The target was the chaperone NapD from Endozoicomonas.

Target sequence: MTQAAEICAISGVVVRALPEQLTDVTRQLEALPGVEVHACDPQGKLVVTVEELPGEKLMVDRLTEINAVAGVLSAALIYAHQE

Starting minibinder sequence: SARALVDMIDSVARNLGNPLGVDVERLRRAVREHPEISDRDLLKFLMFLFAKGLESGEPARIRRAVEAEARRYREAIPSLAPLADIFLEALRRQ

Folding the sequences together gives this model.
Amino acid sequence: MTQAAEICAISGVVVRALPEQLTDVTRQLEALPGVEVHACDPQGKLVVTVEELPGEKLMVDRLTEINAVAGVLSAALIYAHQE
Amino acid sequence: SARALVDMIDSVARNLGNPLGVDVERLRRAVREHPEISDRDLLKFLMFLFAKGLESGEPARIRRAVEAEARRYREAIPSLAPLADIFLEALRRQ
């Protein structure tokens, strides 16, 4: 059975953002399905997980979307699990 | 697979550092003994707890926050209990 919840890919990501846009970046990232911000610091480092949810974008597409968020300088993948 | 879980631990510790002084080798052994642990659950657990240890602020508050989260995971996801205990032990070694 291709149960979409069981075919979840998940990635650990460190996002760097402009410090003055940190609140807006955090809000935008948290609005994305499967994206969770676990911590951030004043210098603009955000510790994030990205989970591929059933019926949602593929991991690579979600990561592209994160990089396109205004104020995001980079998104570095530190762990990726793909089924 | 246990290999993938070990790689996850190593990558998280490498990228986020280890300011809490958690015994990473014990974490590796725990996931080898529990290869059924979900990648999703483990990654969120590791990312959250290691990141909490990096936060700026009063050390006692940070330690209480890490302790609270480790205990929450210990109760909610039994397969993670051995790992949660490793974090709790690191806090006691202060």

Nothing was measured in a lab: the structures were predicted, and each effect was judged from how the model scored the interface.

The first round tried S11Y, and the modelled interface deteriorated sharply. In the binder's first helix, Ser11 had hydrogen-bonded to the backbone of target Ile78. With tyrosine there, the binder could not be placed reliably, perhaps because a large ring did not fit so close to the target's strand. The starting design remained the parent, the best design so far.

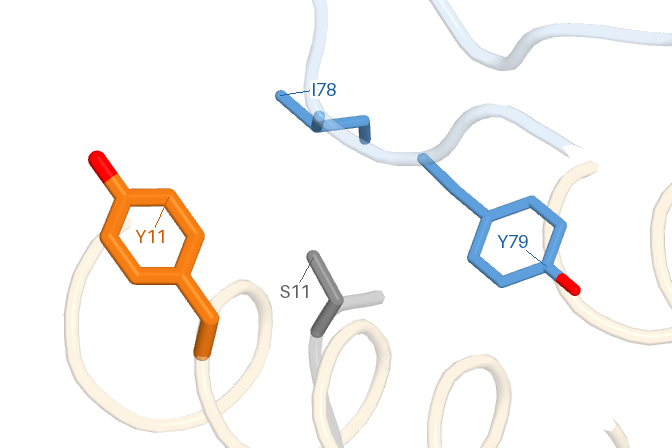
S11Y overlaid on the parent's pose, with the old side chain in gray, the new one in orange, and target Ile78 and Tyr79 in blue. The close-ups each come from a single predicted structure, whose polar contacts are dashed; some don't hold up in repeat predictions, and the text doesn't count them.

L16Q, also in the first helix, gave a far poorer predicted binder. Leu16 had rested against target Val47, whereas the variant had no dependable pose. Glutamine's amide is costly to bury without a hydrogen-bond partner, which probably made it a poor match for this nonpolar spot.

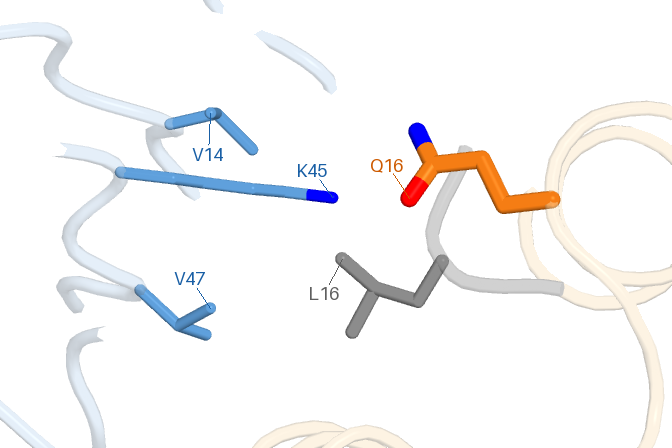
L16Q overlaid on the parent's pose, near target Val14, Lys45 and Val47.

With K44R, in the third helix, predicted binding was essentially unchanged. Lys44 had lain against target Ile10 and His38 and formed salt bridges with Glu36 and Glu51. Arginine kept all of this except the bridge to Glu51, suggesting that either long, positive side chain could serve. The parent kept its lysine.

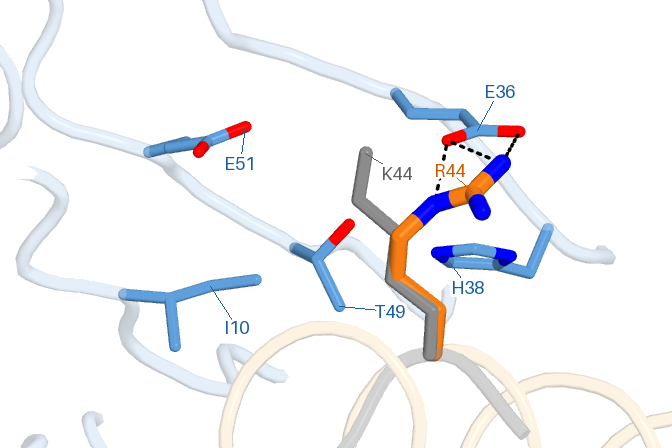
K44R among target Ile10, Glu36, His38 and Glu51.

Round four combined L43F/E55A, which underperformed the parent in silico. In the third helix, Leu43 had nestled among target Ile10, Ser11, Thr49 and Tyr79; phenylalanine traded Thr49 for Gly12. In the following loop, Glu55 had grazed target Ala39, and alanine grazed Cys40 instead. Binder Arg40, Lys44 and Met47 each lost some packing, so the ring may have shifted the helix, although neither change was tested alone.

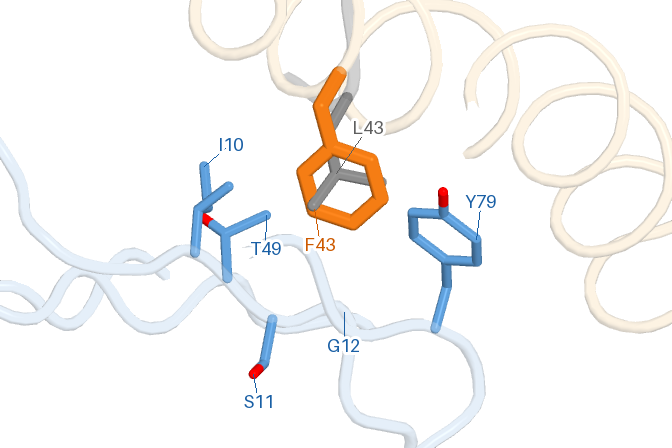
L43F among target Ile10, Ser11, Gly12, Thr49 and Tyr79.

The M47N variant was predicted to bind worse. From the third helix, Met47 had reached across target Gly12, Val47, Thr49 and Ile78, but the model could not settle on a placement for the variant. Short, polar asparagine presumably failed to cover the largely nonpolar surface that flexible methionine had fitted.

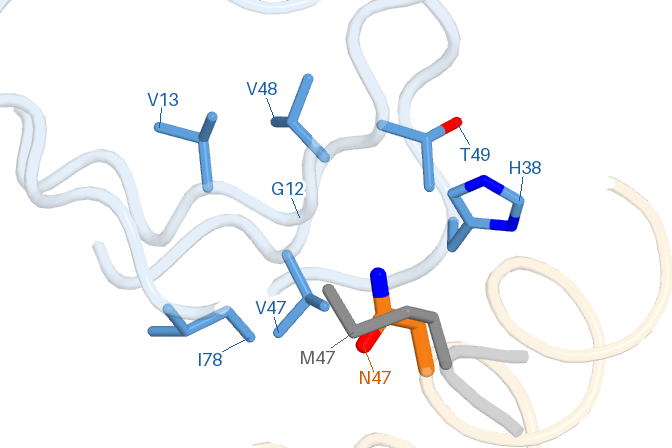
M47N facing target Gly12, Val47, Thr49 and Ile78.

Next came R40A, and the modelled interface held steady. Arg40, early in the third helix, had leaned on target Ile10 and paired its charge with Glu51. Alanine only brushed these residues and Ile7, while binder Lys44 gained packing against target Glu51. That neighbor may have made the arginine dispensable. The change was not carried forward.

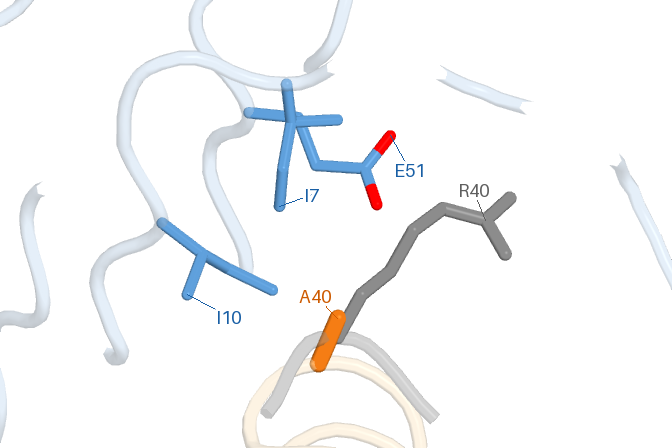
R40A beside target Ile7, Ile10 and Glu51.

E69Q performed on a par with the parent in silico and was set aside. The position lay in the binder's fourth helix, where neither glutamate nor glutamine made lasting contact with the target, so its charge appeared to matter little.

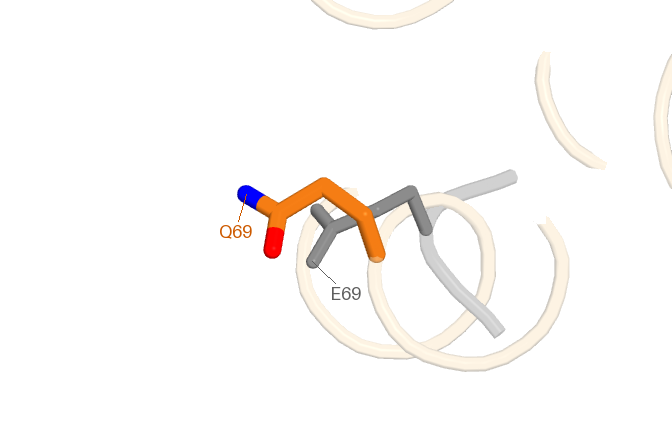
E69Q, with no target residue close enough to draw.

In round eight, L43A/L54F produced a poorer predicted binder. Leu43 had been well seated on the target's strands, while Leu54, at the end of the third helix, had only skimmed target Lys45. The variant's pose was uncertain. Alanine may have left a hollow in the interface, but the added phenylalanine could also have contributed.

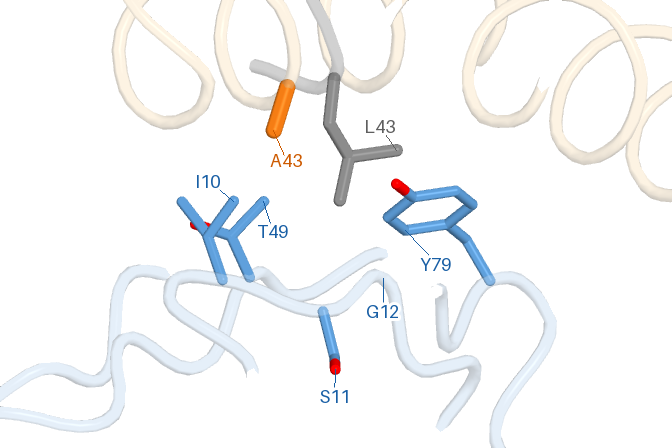
L43A with target Ile10, Ser11, Gly12, Thr49 and Tyr79.

After K44T, the modelled interface deteriorated severely, and no trustworthy pose emerged. Threonine has neither lysine's reach toward target Ile10 and His38 nor a charge to offer Glu36 and Glu51. Together with the tolerated arginine, this suggested that the position needed length, positive charge or both.

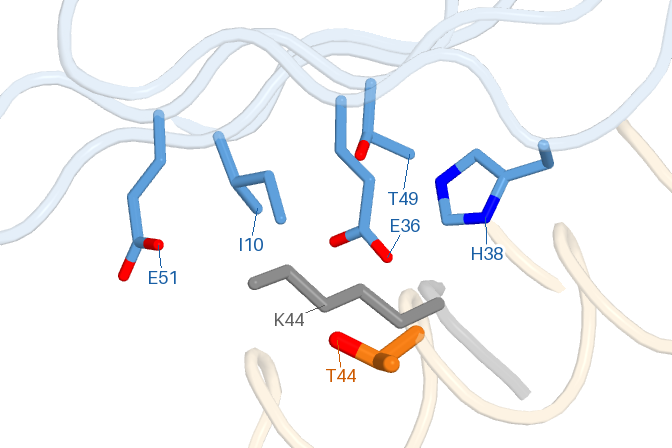
K44T overlaid on the parent's pose, near target Ile10, Glu36, His38 and Glu51.

M8F, in the first helix, was predicted to bind far worse. Met8 had lain against target Tyr79, and the variant could not be positioned with confidence. Aromatic rings often pair well, but rigid phenylalanine may have been unable to fit a space that suited a pliable chain.

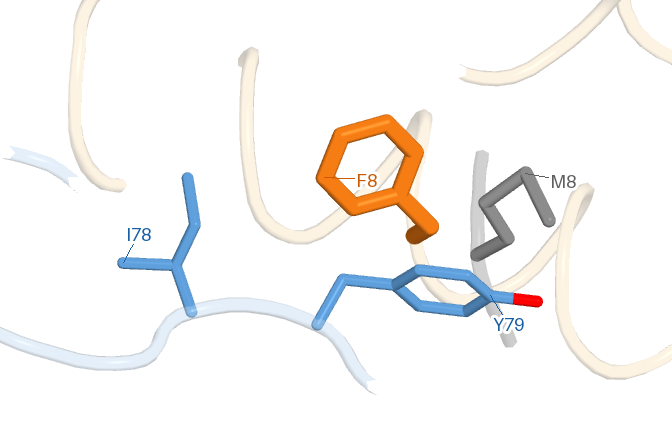
M8F next to target Ile78 and Tyr79.

Round eleven tested A51M, which underperformed in silico. Ala51, late in the third helix, had touched target Val47. Methionine also reached Ala39, Cys40, Asp41 and Lys45, and binder Leu43 gained contact with target Gly12. However, binder Met47 lost its hold on target Thr49. The extra bulk may have propped the helix away from its best fit, despite the added contacts.

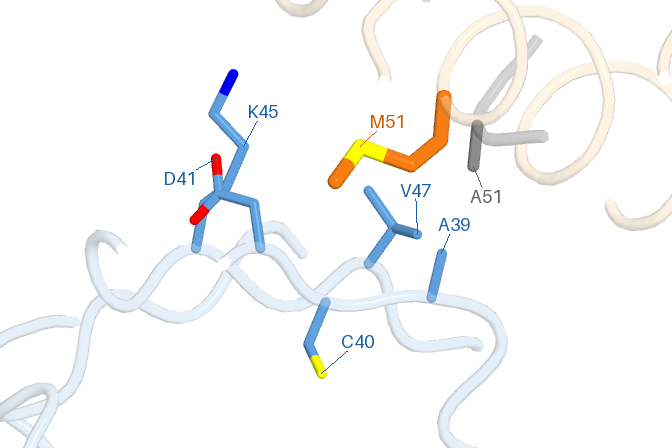
A51M among target Ala39, Cys40, Asp41, Lys45 and Val47.

With D7E/F48T, the modelled interface improved. Phe48, in the third helix, had pressed against target His38; threonine hydrogen-bonded to it instead, and binder Leu43 picked up target Gly12. In the first helix, Asp7 had been in faint contact with target Tyr79, while glutamate found no steady partner. A small polar partner for the histidine was the likelier explanation, but the changes were not separated. This variant became the parent.

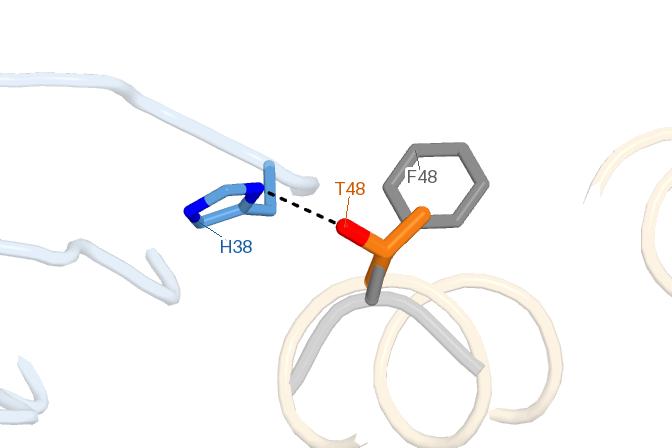
F48T beside target His38.

Made on that parent, A51K was a poorer predicted binder. Where alanine had met only target Val47, lysine also spread over Ala39, Cys40, Asp41 and Lys45, forming a salt bridge with Asp41. As with A51M, binder Met47 parted from target Thr49. Even a favorable charge pair apparently could not pay for bulk at this position.

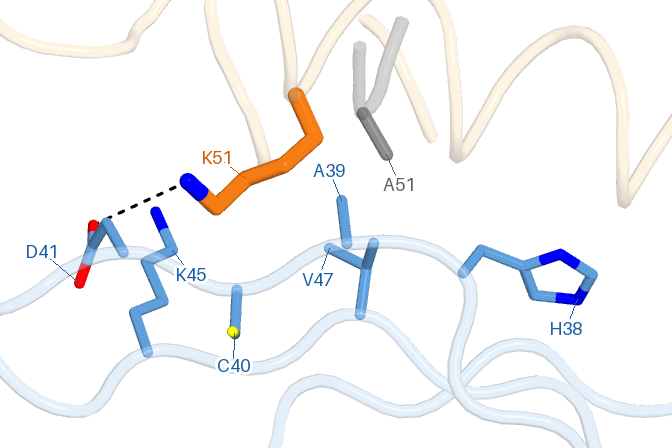
A51K among target Ala39, Cys40, Asp41, Lys45 and Val47.

N15L, in the first helix, underperformed by a wide margin in silico. Leucine sat against target Ile78 just as Asn15 had, but hydrogen bonds vanished elsewhere: from binder Ser11 to the backbone of target Ile78, and from binder Asp39 to target Tyr79. The more hydrophobic side chain may have nudged the binder out of the alignment those bonds required.

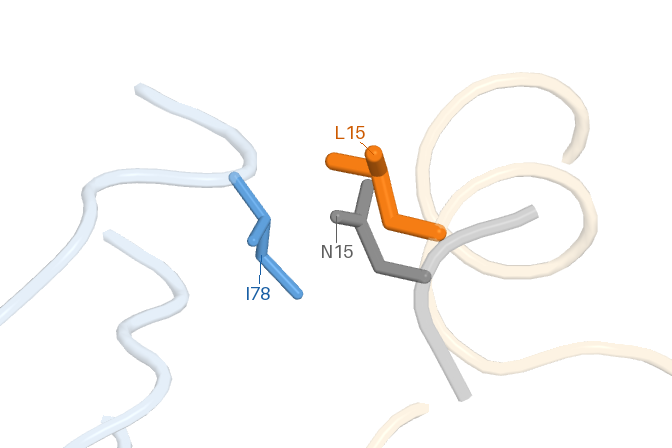
N15L against target Ile78.

In round fifteen, A51G was predicted to bind better and was carried forward. Glycine gave up alanine's packing on target Val47, making only glancing contact with it and Ala39. Meanwhile, binder Glu55 settled against target Ala39 and hydrogen-bonded to the backbone of Cys40. Removing the side chain probably let the loop come closer, consistent with the poorer results for methionine and lysine.

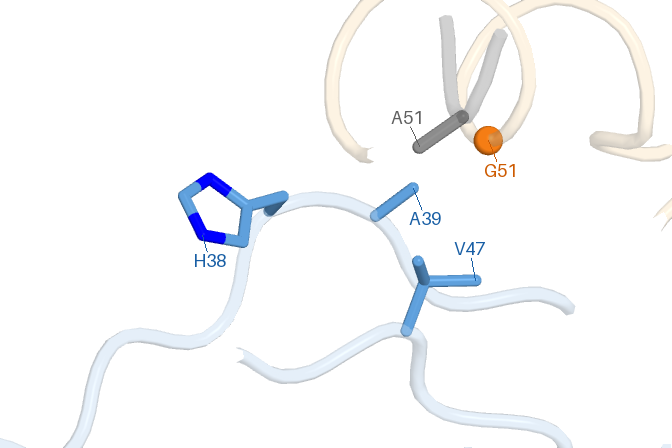
A51G near target His38, Ala39 and Val47.

The pair L43F/E55L made a much poorer predicted binder. Phenylalanine kept the partners of Leu43 and added target Gly12. Leu55 covered target Ala39, Cys40, Asp41 and Lys45 but lacked glutamate's hydrogen bond to Cys40, although the backbone of binder Ser56 gained one to Asp41. Farther away, binder Met8 moved from target Tyr79 to His81, and binder Ser11 exchanged its bond to target Ile78 for packing on Tyr79. Both variants carrying Phe43 had now fared poorly, hinting that the ring disturbed the fit, but each included another change.

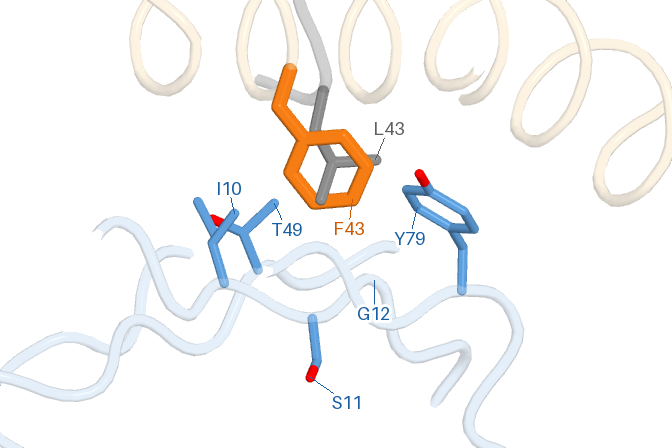
L43F surrounded by target Ile10, Ser11, Gly12, Thr49 and Tyr79.

L54I left the modelled interface about where it was, and the parent was retained. Leucine had just reached target Lys45, and isoleucine made similarly faint contact with Asp41 and Val47. Reshaping a hydrophobic side chain at the rim seemed to offer little.

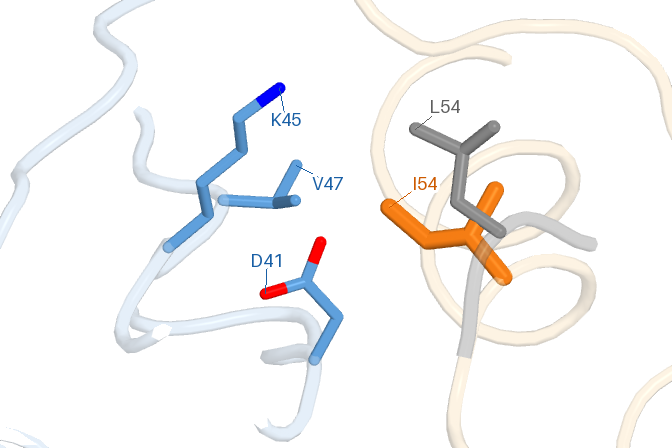
L54I near target Asp41, Lys45 and Val47.

At the same position, L54S outperformed the parent in silico and replaced it. Serine itself only brushed target Asp41 and Lys45, but binder Ser56 now hydrogen-bonded to target Asp41 through both backbone and side chain. Unlike leucine, isoleucine or phenylalanine, a small polar residue may have allowed the adjoining loop to settle against this charged edge.

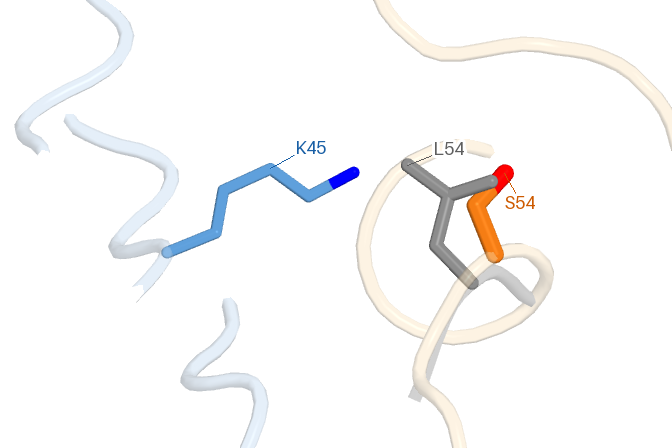
L54S beside target Lys45.

M8L was predicted to bind about as well as the parent and was not kept. Leucine preserved methionine's contact with target Tyr79, and binder Leu43 gained packing on target Gly12. Set beside M8F, this suggested that the site accepted aliphatic side chains of similar size more readily than a ring.

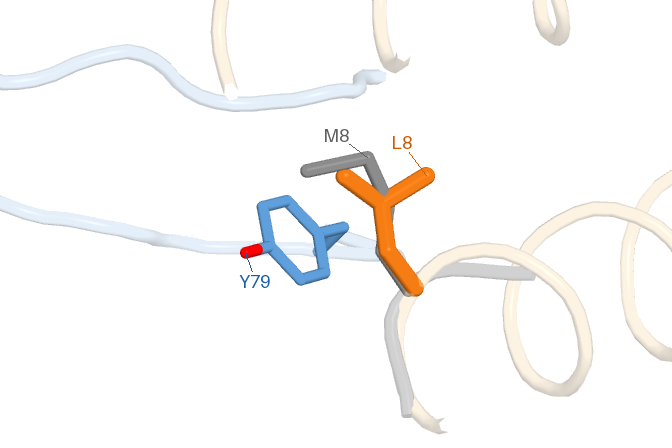
M8L against target Tyr79.

The best design overall carried D7E/F48T/A51G/L54S. It was a far better predicted binder than the starting design, and its interface was modelled with confidence.

Final sequence: SARALVEMIDSVARNLGNPLGVDVERLRRAVREHPEISDRDLLKFLMTLFGKGSESGEPARIRRAVEAEARRYREAIPSLAPLADIFLEALRRQ

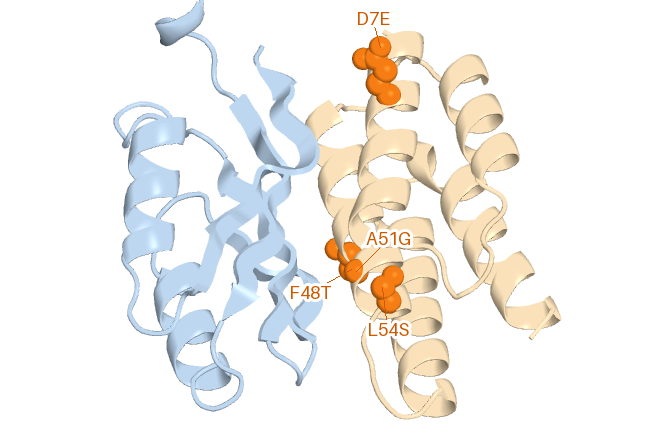
The whole final complex, with the target in pale blue, the binder in pale orange, and side chains that differ from the start as orange spheres.

Against NapD, the predictions favored a binder with aliphatic side chains laid across the target's strands: Leu43 on target Ile10, Ser11, Thr49 and Tyr79; Met47 over target Gly12, His38, Val47, Thr49 and Ile78; Leu16 on target Val47 and Ile78; and methionine or leucine at position 8 against target Tyr79.

Around that core, they favored well-placed polar groups. Binder Ser11 bonded to the backbone of target Ile78 with binder Asn15 alongside, and lysine or arginine at position 44 met target Glu36. Binder Thr48, introduced together with Glu7, bonded to target His38, and binder Asp39, which was never varied, to target His81. Glycine at binder position 51 and serine at 54 appeared to let the loop residues Glu55 and Ser56 bond to target Cys40 and Asp41. The charges of binder Arg40 and Glu69 mattered little.

The predictions disfavored aromatic rings at binder positions 8 and 11, polar amides at 16 and 47, leucine at 15, a short neutral residue at 44 and, on the evidence of paired changes only, phenylalanine or alanine at 43. They also disfavored long side chains at 51, where leaving room served better than adding contacts.